The target is a DUF1697 domain-containing protein from Flavobacterium. Its site combines strands and neighboring helices with several loops, and the binder is a helical minibinder of 64 residues.

Target sequence: MYNHLVLLRGINVSGQKLIKMEELRNHLTDNGFQNVQTYIQSGNVFVTTAEADPNVVEQQVAALLLDKYGFQVTVVAISEAGLKKVFTNNPFLADAAIGLKQLYVAFLSEVPQQENVGKLDASFVHPDTFTMGDRALYLCYHNNAGNSKMTNNWIENRLKVTATSRNWNTVTKLVALFEARKG

Starting binder: MEERIQDLLGITEDNWQEEVKEYVRKHATPEQMRELVKRFRKYPFEDGLYVAHTIEQYLKEIEQ

Backbone model:
């Protein structure tokens, strides 16, 4: 059995794509996922399943949500090993001048083509910075994030993948929750 | 205020909305709440929209 973190994008926003977490947990359990847990209404979902490949898990969850709720939900799934790798390899953590509140991770639906990675224009988003990781983009905001040109839309349009982002405090909590599931 | 609310975006459990509402109830005027909504709507990610919506709902509750 394999543990995955499943990230839902764009649910429960501005009264649209409404999904109650208790109902979500029940639908997943009824459809063969085990030990289903959710963290906050933005859709951070922990599941245990026989499927090892997070891309297959993404497809299974997206299909279930479309069937049960009648609307499309973008889903990004990450293996336990994948999340730990993202957590341990954030290069901005090596710079003591950077505060943890400045840090976000954009989790990517797939590995972007290298041609598209090359189109990320650092001067356009300056002074905000980014570093490409393994199916993730590490983000650092040096000003108020509300004024930044380094947006989810910019990331998706350049990389030609979908992205769902979490702040570093949330990533840290998700790792801790994953560890607690293992006992 | 904004910094503290940003910290709440990553807190555990489904109670983050109540944490945000309780914080603005204790520390912000309705006008300050409206300014926070404007600022969080400009955030580059959905977490800002969740916060903005939560504060807006609270404003409607206290102003009715």
């Amino acid at each position: 059995m394999y543990n995955h973190l499943v990230l839902l994008r764009g649910i429960n926003v501005s009264g649209q794509k409404l999904i109650k977490m208790e109902e979500l947990r029940n639908h997943l359990t009824d459809n063969g996922f085990q030990n289903v847990q959710t963290y906050i209404q933005s859709g951070n979902v922990f599941v245990t399943t026989a499927e090892a490949d997070p891309n297959v898990v993404e497809q299974q969850v997206a299909a279930l949500l479309l069937d049960k709720y009648g609307f499309q939900v973008t889903v990004v799934a990450i293996s336990e090993a994948g999340l730990k790798k993202v957590f341990t390899n954030n290069p901005f953590l090596a710079d003591a001048a950077i505060g943890l509140k400045q840090l976000y991770v954009a989790f990517l639906s797939e590995v972007p083509q290298q041609e598209n990675v090359g189109k990320l224009d650092a001067s356009f988003v300056h002074p905000d910075t980014f570093t490409m990781g393994d199916r993730a983009l590490y983000l650092c905001y040096h000003n108020n994030a509300g004024n930044s040109k380094m947006t989810n839309n910019w990331i998706e349009n350049r990389l030609k993948v979908t992205a769902t982002s979490r702040n570093w405090n949330t990533v840290t909590k998700l790792v801790a929750l994953f560890e607690a599931r293992k006992g | 205020m904004e910094e503290r609310i940003q910290d709440l975006l990553g807190i555990t459990e489904d109670n983050w909305q109540e944490e945000v509402k309780e914080y603005v109830r204790k520390h912000a005027t309705p006008e300050q709440m409206r300014e926070l909504v404007k600022r969080f709507r400009k955030y580059p990610f959905e977490d800002g929209l969740y916060v903005a919506h939560t504060i807006e709902q609270y404003l409607k509750e206290i102003e009715q």

The site includes the target's loops at R9–G15 and I40–S42, its strand T164–N167, and the helix bearing T170 and K173. Every structure here, like every gain, loss or tie, is a computational estimate rather than a measurement. Each mutant is built on and compared with the incumbent, the best design so far.

## Mutant 1: E46S/D47S

Two acidic residues in binder helix 4 become serines. Their original contacts are unknown, since the starting design cannot be placed reliably on the target. What happens to binding with E46S/D47S?

It is predicted to weaken, so the starting design stays. The mutant's placement is also uncertain, leaving no contacts to explain the loss.

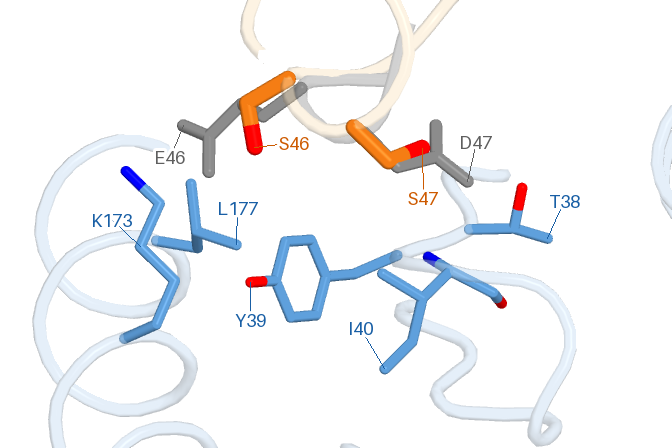
E46S/D47S near target Y39, I40 and K173, with the old binder laid onto the new pose, old side chains in gray, new ones in orange and target residues in blue. Only one of the repeated predictions is pictured each time, with dashes for its possible hydrogen bonds; the discussion ignores those that don't recur across predictions.

## Mutant 2: W16F/H53F

Binder W16 in helix 2 and H53 in helix 4, neither with dependable contacts, become phenylalanines. Could you tell me whether W16F/H53F improves affinity?

Yes, predicted affinity improves, and this becomes the incumbent. The binder now has a defined position, with F16 against target I40 and F53 along the target's N12–G15 loop. Nonpolar rings plausibly suit both surfaces, though this mutant cannot divide the credit.

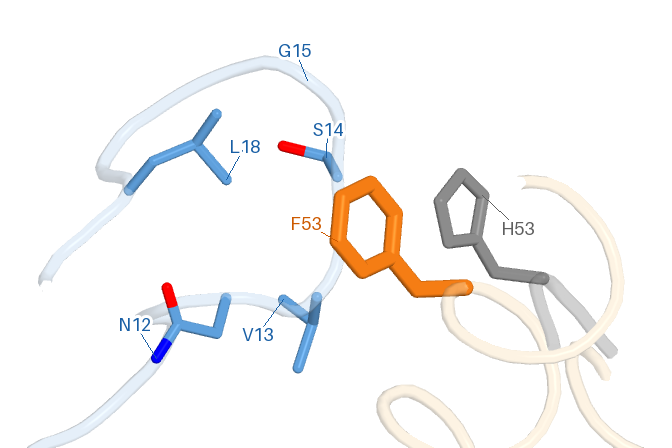
H53F beside target N12, V13, S14, G15 and L18.

## Mutant 3: E13V/P44Y

In the binder's loops, E13 forms a salt bridge with target K173, and P44 rests on target Y141 and A145. Can E13V/P44Y out-bind the incumbent?

No, it is predicted to fall far short, and it has no reliable placement. Valine cannot make the salt bridge, while tyrosine adds bulk and removes proline's backbone restraint. Either replacement could be responsible.

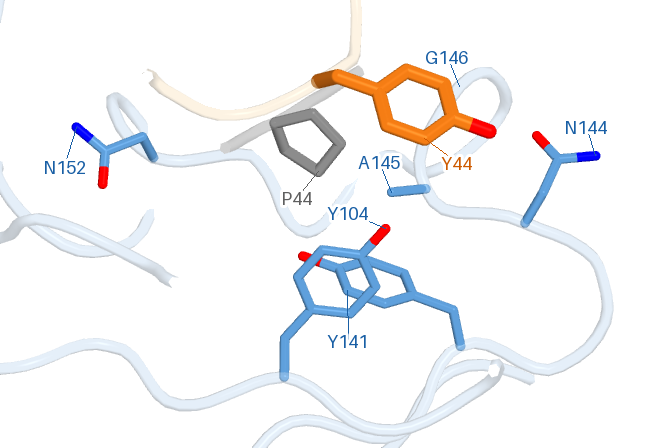
P44Y amid target Y104, Y141, N144 and A145.

## Mutant 4: F53N

Binder F53 covers target N12, V13, S14 and G15. Can F53N, which brings in a small polar amide, be regarded as beneficial?

No, it is computed to be detrimental. The binder's position becomes uncertain again, suggesting that the broad ring helps seat helix 4 against this loop.

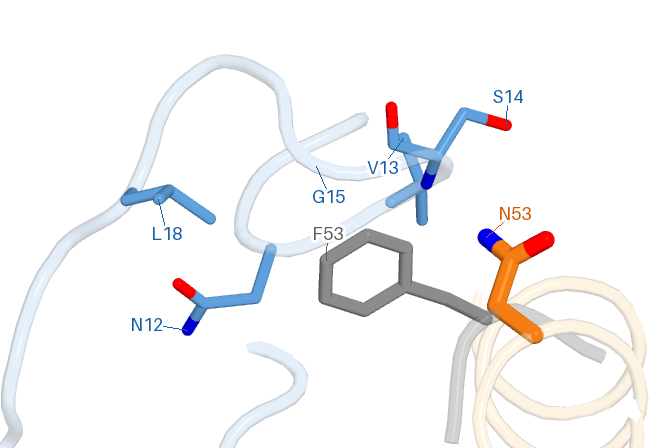
F53N alongside the target's N12–G15 loop and L18.

## Mutant 5: D47E

D47 in binder helix 4 touches target I40, hydrogen-bonds to target S42 and T170, and forms a salt bridge with target R166. What happens to binding if we go with D47E?

Predicted binding improves, and E47 is kept. It retains the I40 contact and the salt bridge, and leans against T170. Both hydrogen bonds disappear, as does one from binder Q6 to target Y104. The extra methylene may position the charge more comfortably, but the contacts alone do not explain the gain.

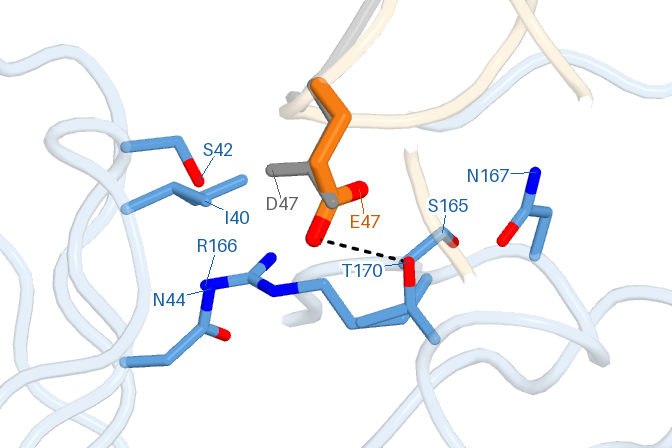
D47E among target I40, S42, R166, N167 and T170.

## Mutant 6: R4M/F45S

R4 in binder helix 1 has no lasting target contact, while binder loop residue F45 lies against target Y104 and S165–N167. Would you tell me whether R4M/F45S raises affinity?

Yes, modelled affinity rises, and both replacements carry forward. S45 still touches target Y104, S165 and R166. Binder E47 leaves target I40, settles against R166 and hydrogen-bonds to the backbone and side chain of N167. Salt bridges from binder D7 and E13 to target K101 and K173, respectively, are lost. The smaller serine may let E47 approach the strand, although its effect is not separated from that of M4, which makes no lasting contact.

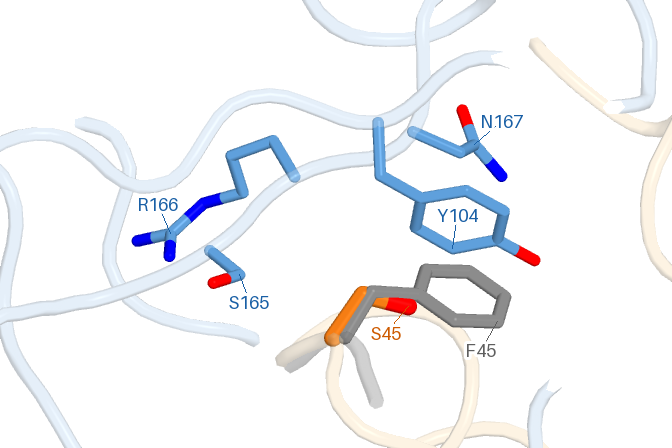
F45S next to target Y104, S165, R166 and N167.

## Mutant 7: E46L/E47L

Binder E46 touches target R9 and R166, hydrogen-bonds to the G10 backbone, and pairs its own backbone with that of S165. Binder E47 touches target R166 and hydrogen-bonds to N167 and T170. Can E46L/E47L outdo the incumbent?

No, it is expected to bind far more weakly, and no dependable arrangement emerges. Leucine side chains offer neither charge nor hydrogen bonds, so they probably leave this polar, arginine-bearing patch unsatisfied.

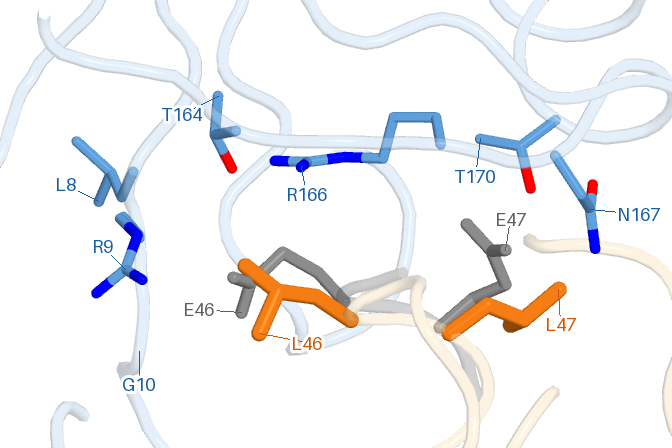
E46L/E47L, laid onto the earlier design's pose, near target R9, G10, R166, N167 and T170.

## Mutant 8: F16Y/Y50F

Binder F16 sits on target I40. Y50, in binder helix 4, touches target N12, Q41 and S42 and hydrogen-bonds to Q41. Is F16Y/Y50F, adding one hydroxyl and removing another, beneficial for engaging the target?

No, it is predicted to be detrimental. Y16 still meets I40, while F50 loses the hydrogen bond and the S42 contact. Poorer fit at position 50 or added polarity beside I40 could account for this, and the two cannot be told apart.

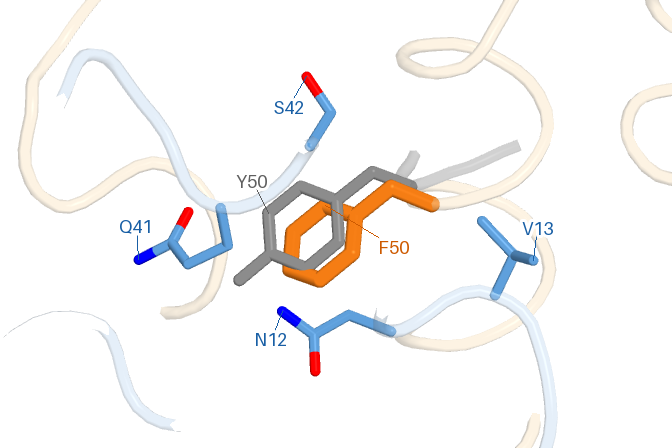
Y50F beside target N12, V13, Q41 and S42.

## Mutant 9: E47L

Binder E47 lies against target R166 and hydrogen-bonds to target N167 and T170. What happens to binding with E47L alone?

It gets much weaker in the prediction, and the binder loses its defined position. This replacement is damaging even with E46 intact, which points to a need for the carboxylate's polar interactions.

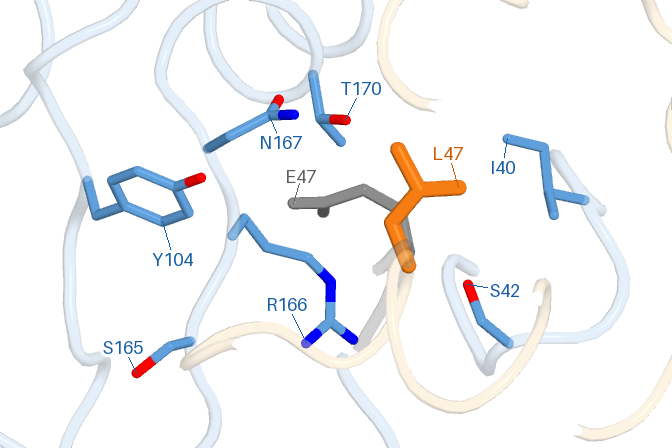
E47L surrounded by target I40, R166, N167 and T170.

## Mutant 10: F53N in a different background

In the present incumbent, F53 contacts target N12, V13, S14 and L18. Could you say whether F53N improves affinity here?

No, computed affinity drops sharply. N53 hydrogen-bonds to the backbones of target N12 and S14, and binder Q17 gains a bond to target Q41. However, binder E47 loses a bond to target N167, and binder Y50 leaves target N12. The new hydrogen bonds apparently cannot make up for the ring's packing.

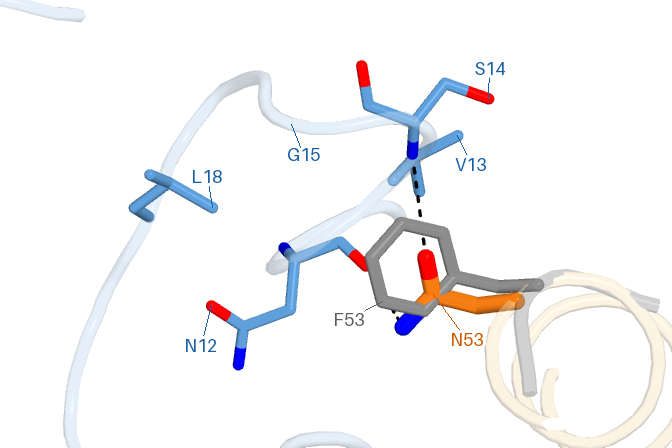
F53N with target N12, V13, S14, G15 and L18.

## Mutant 11: G48A

G48 lies in binder helix 4 and has no persistent contact with the target. Can G48A out-bind the incumbent?

Yes, it is predicted to, and A48 is retained. Alanine makes no persistent contact either. Elsewhere, binder T12 gains contact with target K173, and binder F53 loses target L18. Alanine favors helices more than glycine does, so it may steady the segment carrying E46 and E47.

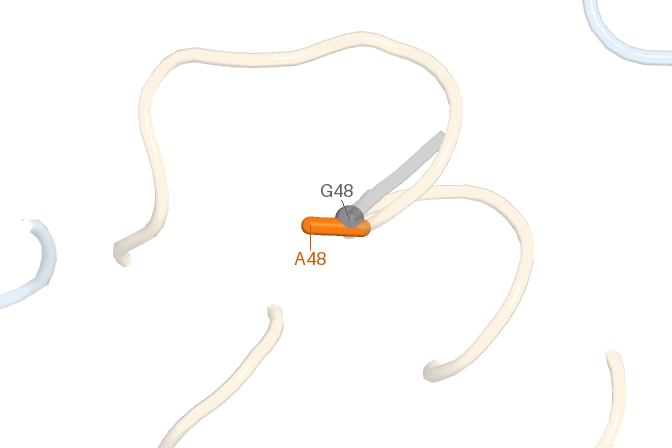
G48A, with no target residue close enough to be drawn.

## Mutant 12: E47H

Binder E47 still touches target R166 and holds its hydrogen bonds to target N167 and T170. Can E47H be considered beneficial?

No, it is modelled as strongly detrimental. H47 only grazes target I40 and T170, while binder T12 and S45 lose contact with target K173 and S165, respectively. Polarity alone seems insufficient, since histidine lacks glutamate's negative charge and flexible reach.

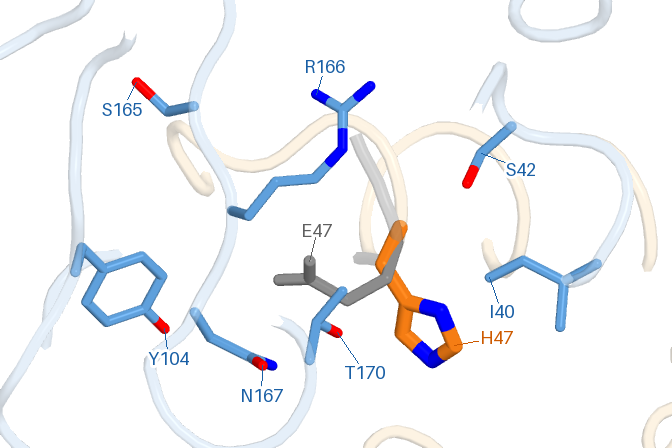
E47H near target I40, R166, N167 and T170.

## Mutant 13: L9H/K42E

L9 in binder helix 1 brushes target Y104, N167 and N169, and K42 in binder helix 3 rests on target G146. What does L9H/K42E do to binding?

Predicted binding gets much weaker. Both new residues keep the old contacts, binder E46 gains a hydrogen bond to target T164, and binder T12 leaves target N169. These small shifts do not explain so large a loss. Either the polar histidine or the charge reversal might disturb the binder itself.

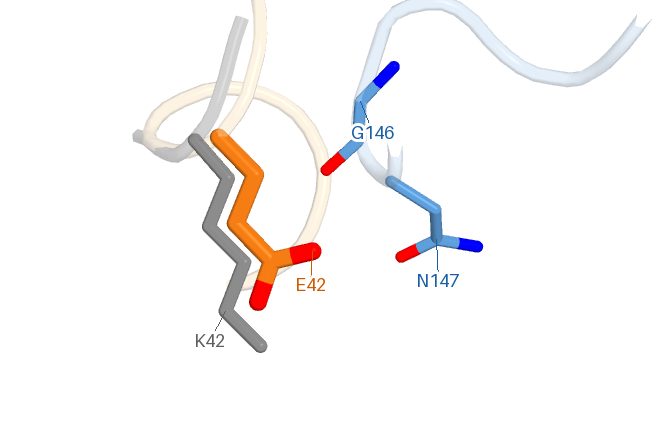
K42E beside target G146 and N147.

## Mutant 14: Y50L

Binder Y50 lies against target N12, Q41 and S42, with a hydrogen bond to Q41. May I ask whether Y50L improves affinity?

Yes, affinity is expected to improve, and L50 joins the incumbent. Leucine gives up the hydrogen bond and N12 to nestle against target I40, Q41 and S42. Binder Q17 now touches target Q41 and binder E46 bonds to target T164, while binder T12 leaves target K173. Fit against the I40–S42 loop seems to matter more than tyrosine's hydroxyl.

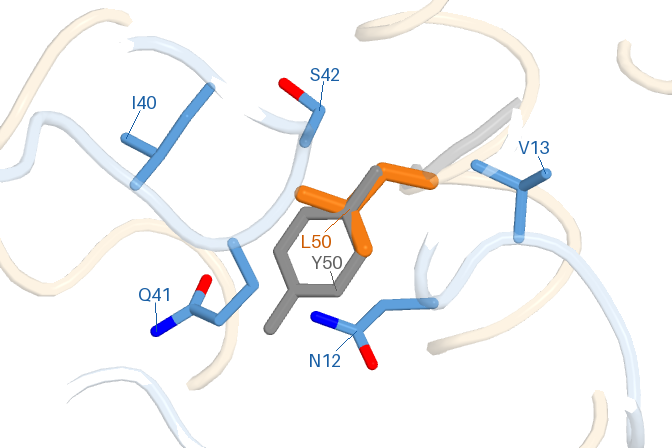
Y50L with target N12, V13, I40, Q41 and S42.

## Mutant 15: F16I/E47R

Binder F16 contacts target I40, and binder E47 engages target R166, N167 and T170. Can F16I/E47R bind more tightly than the incumbent?

No, it falls far short in the prediction. I16 keeps the I40 contact, but R47 only skims the target. Binder T12, S45 and L50 each lose an interaction, although binder F53 gains target G15. A positive charge near target R166 is a likely cause, consistent with the other losses on removing this carboxylate, but F16I may contribute.

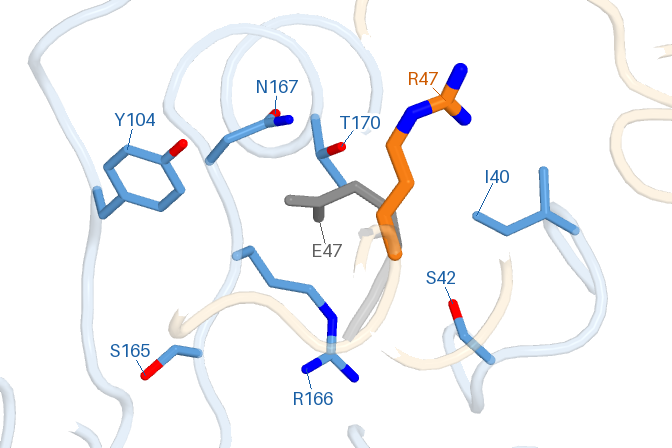
E47R among target I40, S42, R166, N167 and T170.

## Mutant 16: E46T

Binder E46 touches target R9 and R166, and hydrogen-bonds to target T164 and the backbones of G10 and S165. Can E46T be regarded as helpful for engaging the target?

No, it is computed to be detrimental. T46 keeps the backbone pairing, hydrogen-bonds along target T164–R166 and touches target S42, but no longer reaches R9 or G10. Glutamate's length and charge probably let it link the strand to that loop in a way threonine cannot.

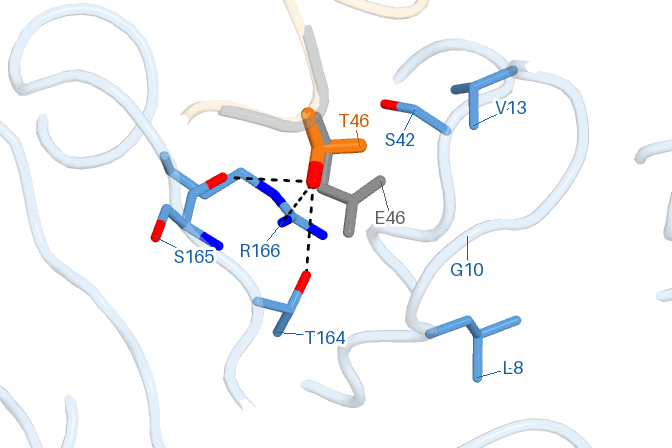
E46T near target G10, S42, T164, S165 and R166.

## Mutant 17: E2D

E2 in binder helix 1 hydrogen-bonds to target N144. What happens to binding if we shorten it with E2D?

Very little: predicted binding is roughly unchanged, and the incumbent stays. D2 makes no lasting contact, suggesting that this hydrogen bond contributes little.

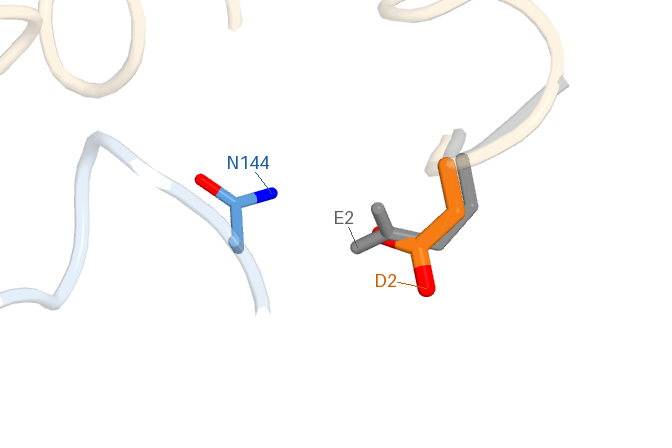
E2D beside target N144.

## What this target wants

The best design is mutant 14, which carries R4M/W16F/F45S/D47E/G48A/Y50L/H53F. It is predicted to bind far better than the starting design, with a confidently modelled interface.

Final binder: MEEMIQDLLGITEDNFQEEVKEYVRKHATPEQMRELVKRFRKYPSEEALLVAFTIEQYLKEIEQ

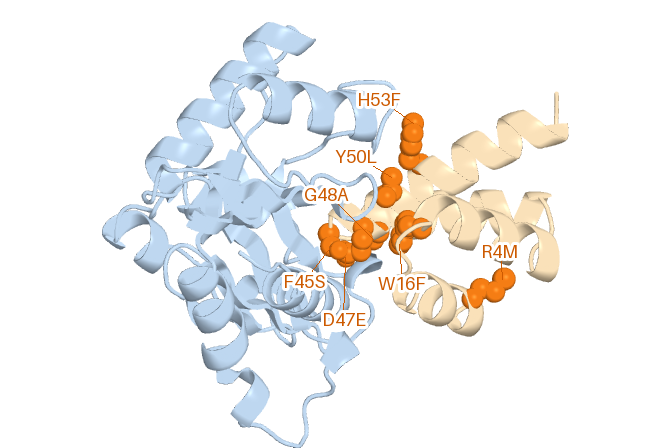
The whole final complex, with the target in pale blue, the binder in pale orange and side chains that differ from the start as orange spheres.

The predictions favor an interface carried by binder helix 4, with two glutamates at its polar center. E47 hydrogen-bonds to target N167 and T170 beside R166, and E46 links the target's T164–R166 strand to R9 and G10. Next to them, nonpolar side chains are preferred: leucine at 50 against the target's I40–S42 loop, and phenylalanine at 53 across target N12–S14 and L18. Alanine at 48 is favored over glycine, probably for supporting the helix.

Binder F16 on target I40 and the small S45 beside the strand also belong to the favored design, though each arrived with a second replacement. Binder K42, Y43 and P44 cover the region around target A145, and binder L49 touches target V13, but none is tested alone.

The predictions argue against losing the carboxylate at 47, shortening E46 to threonine, or trading the ring at 53 for asparagine. They also disfavor E13V/P44Y, F16Y/Y50F and L9H/K42E as pairs. New hydrogen bonds are not enough to improve predicted binding here when they come at the cost of packing or reach.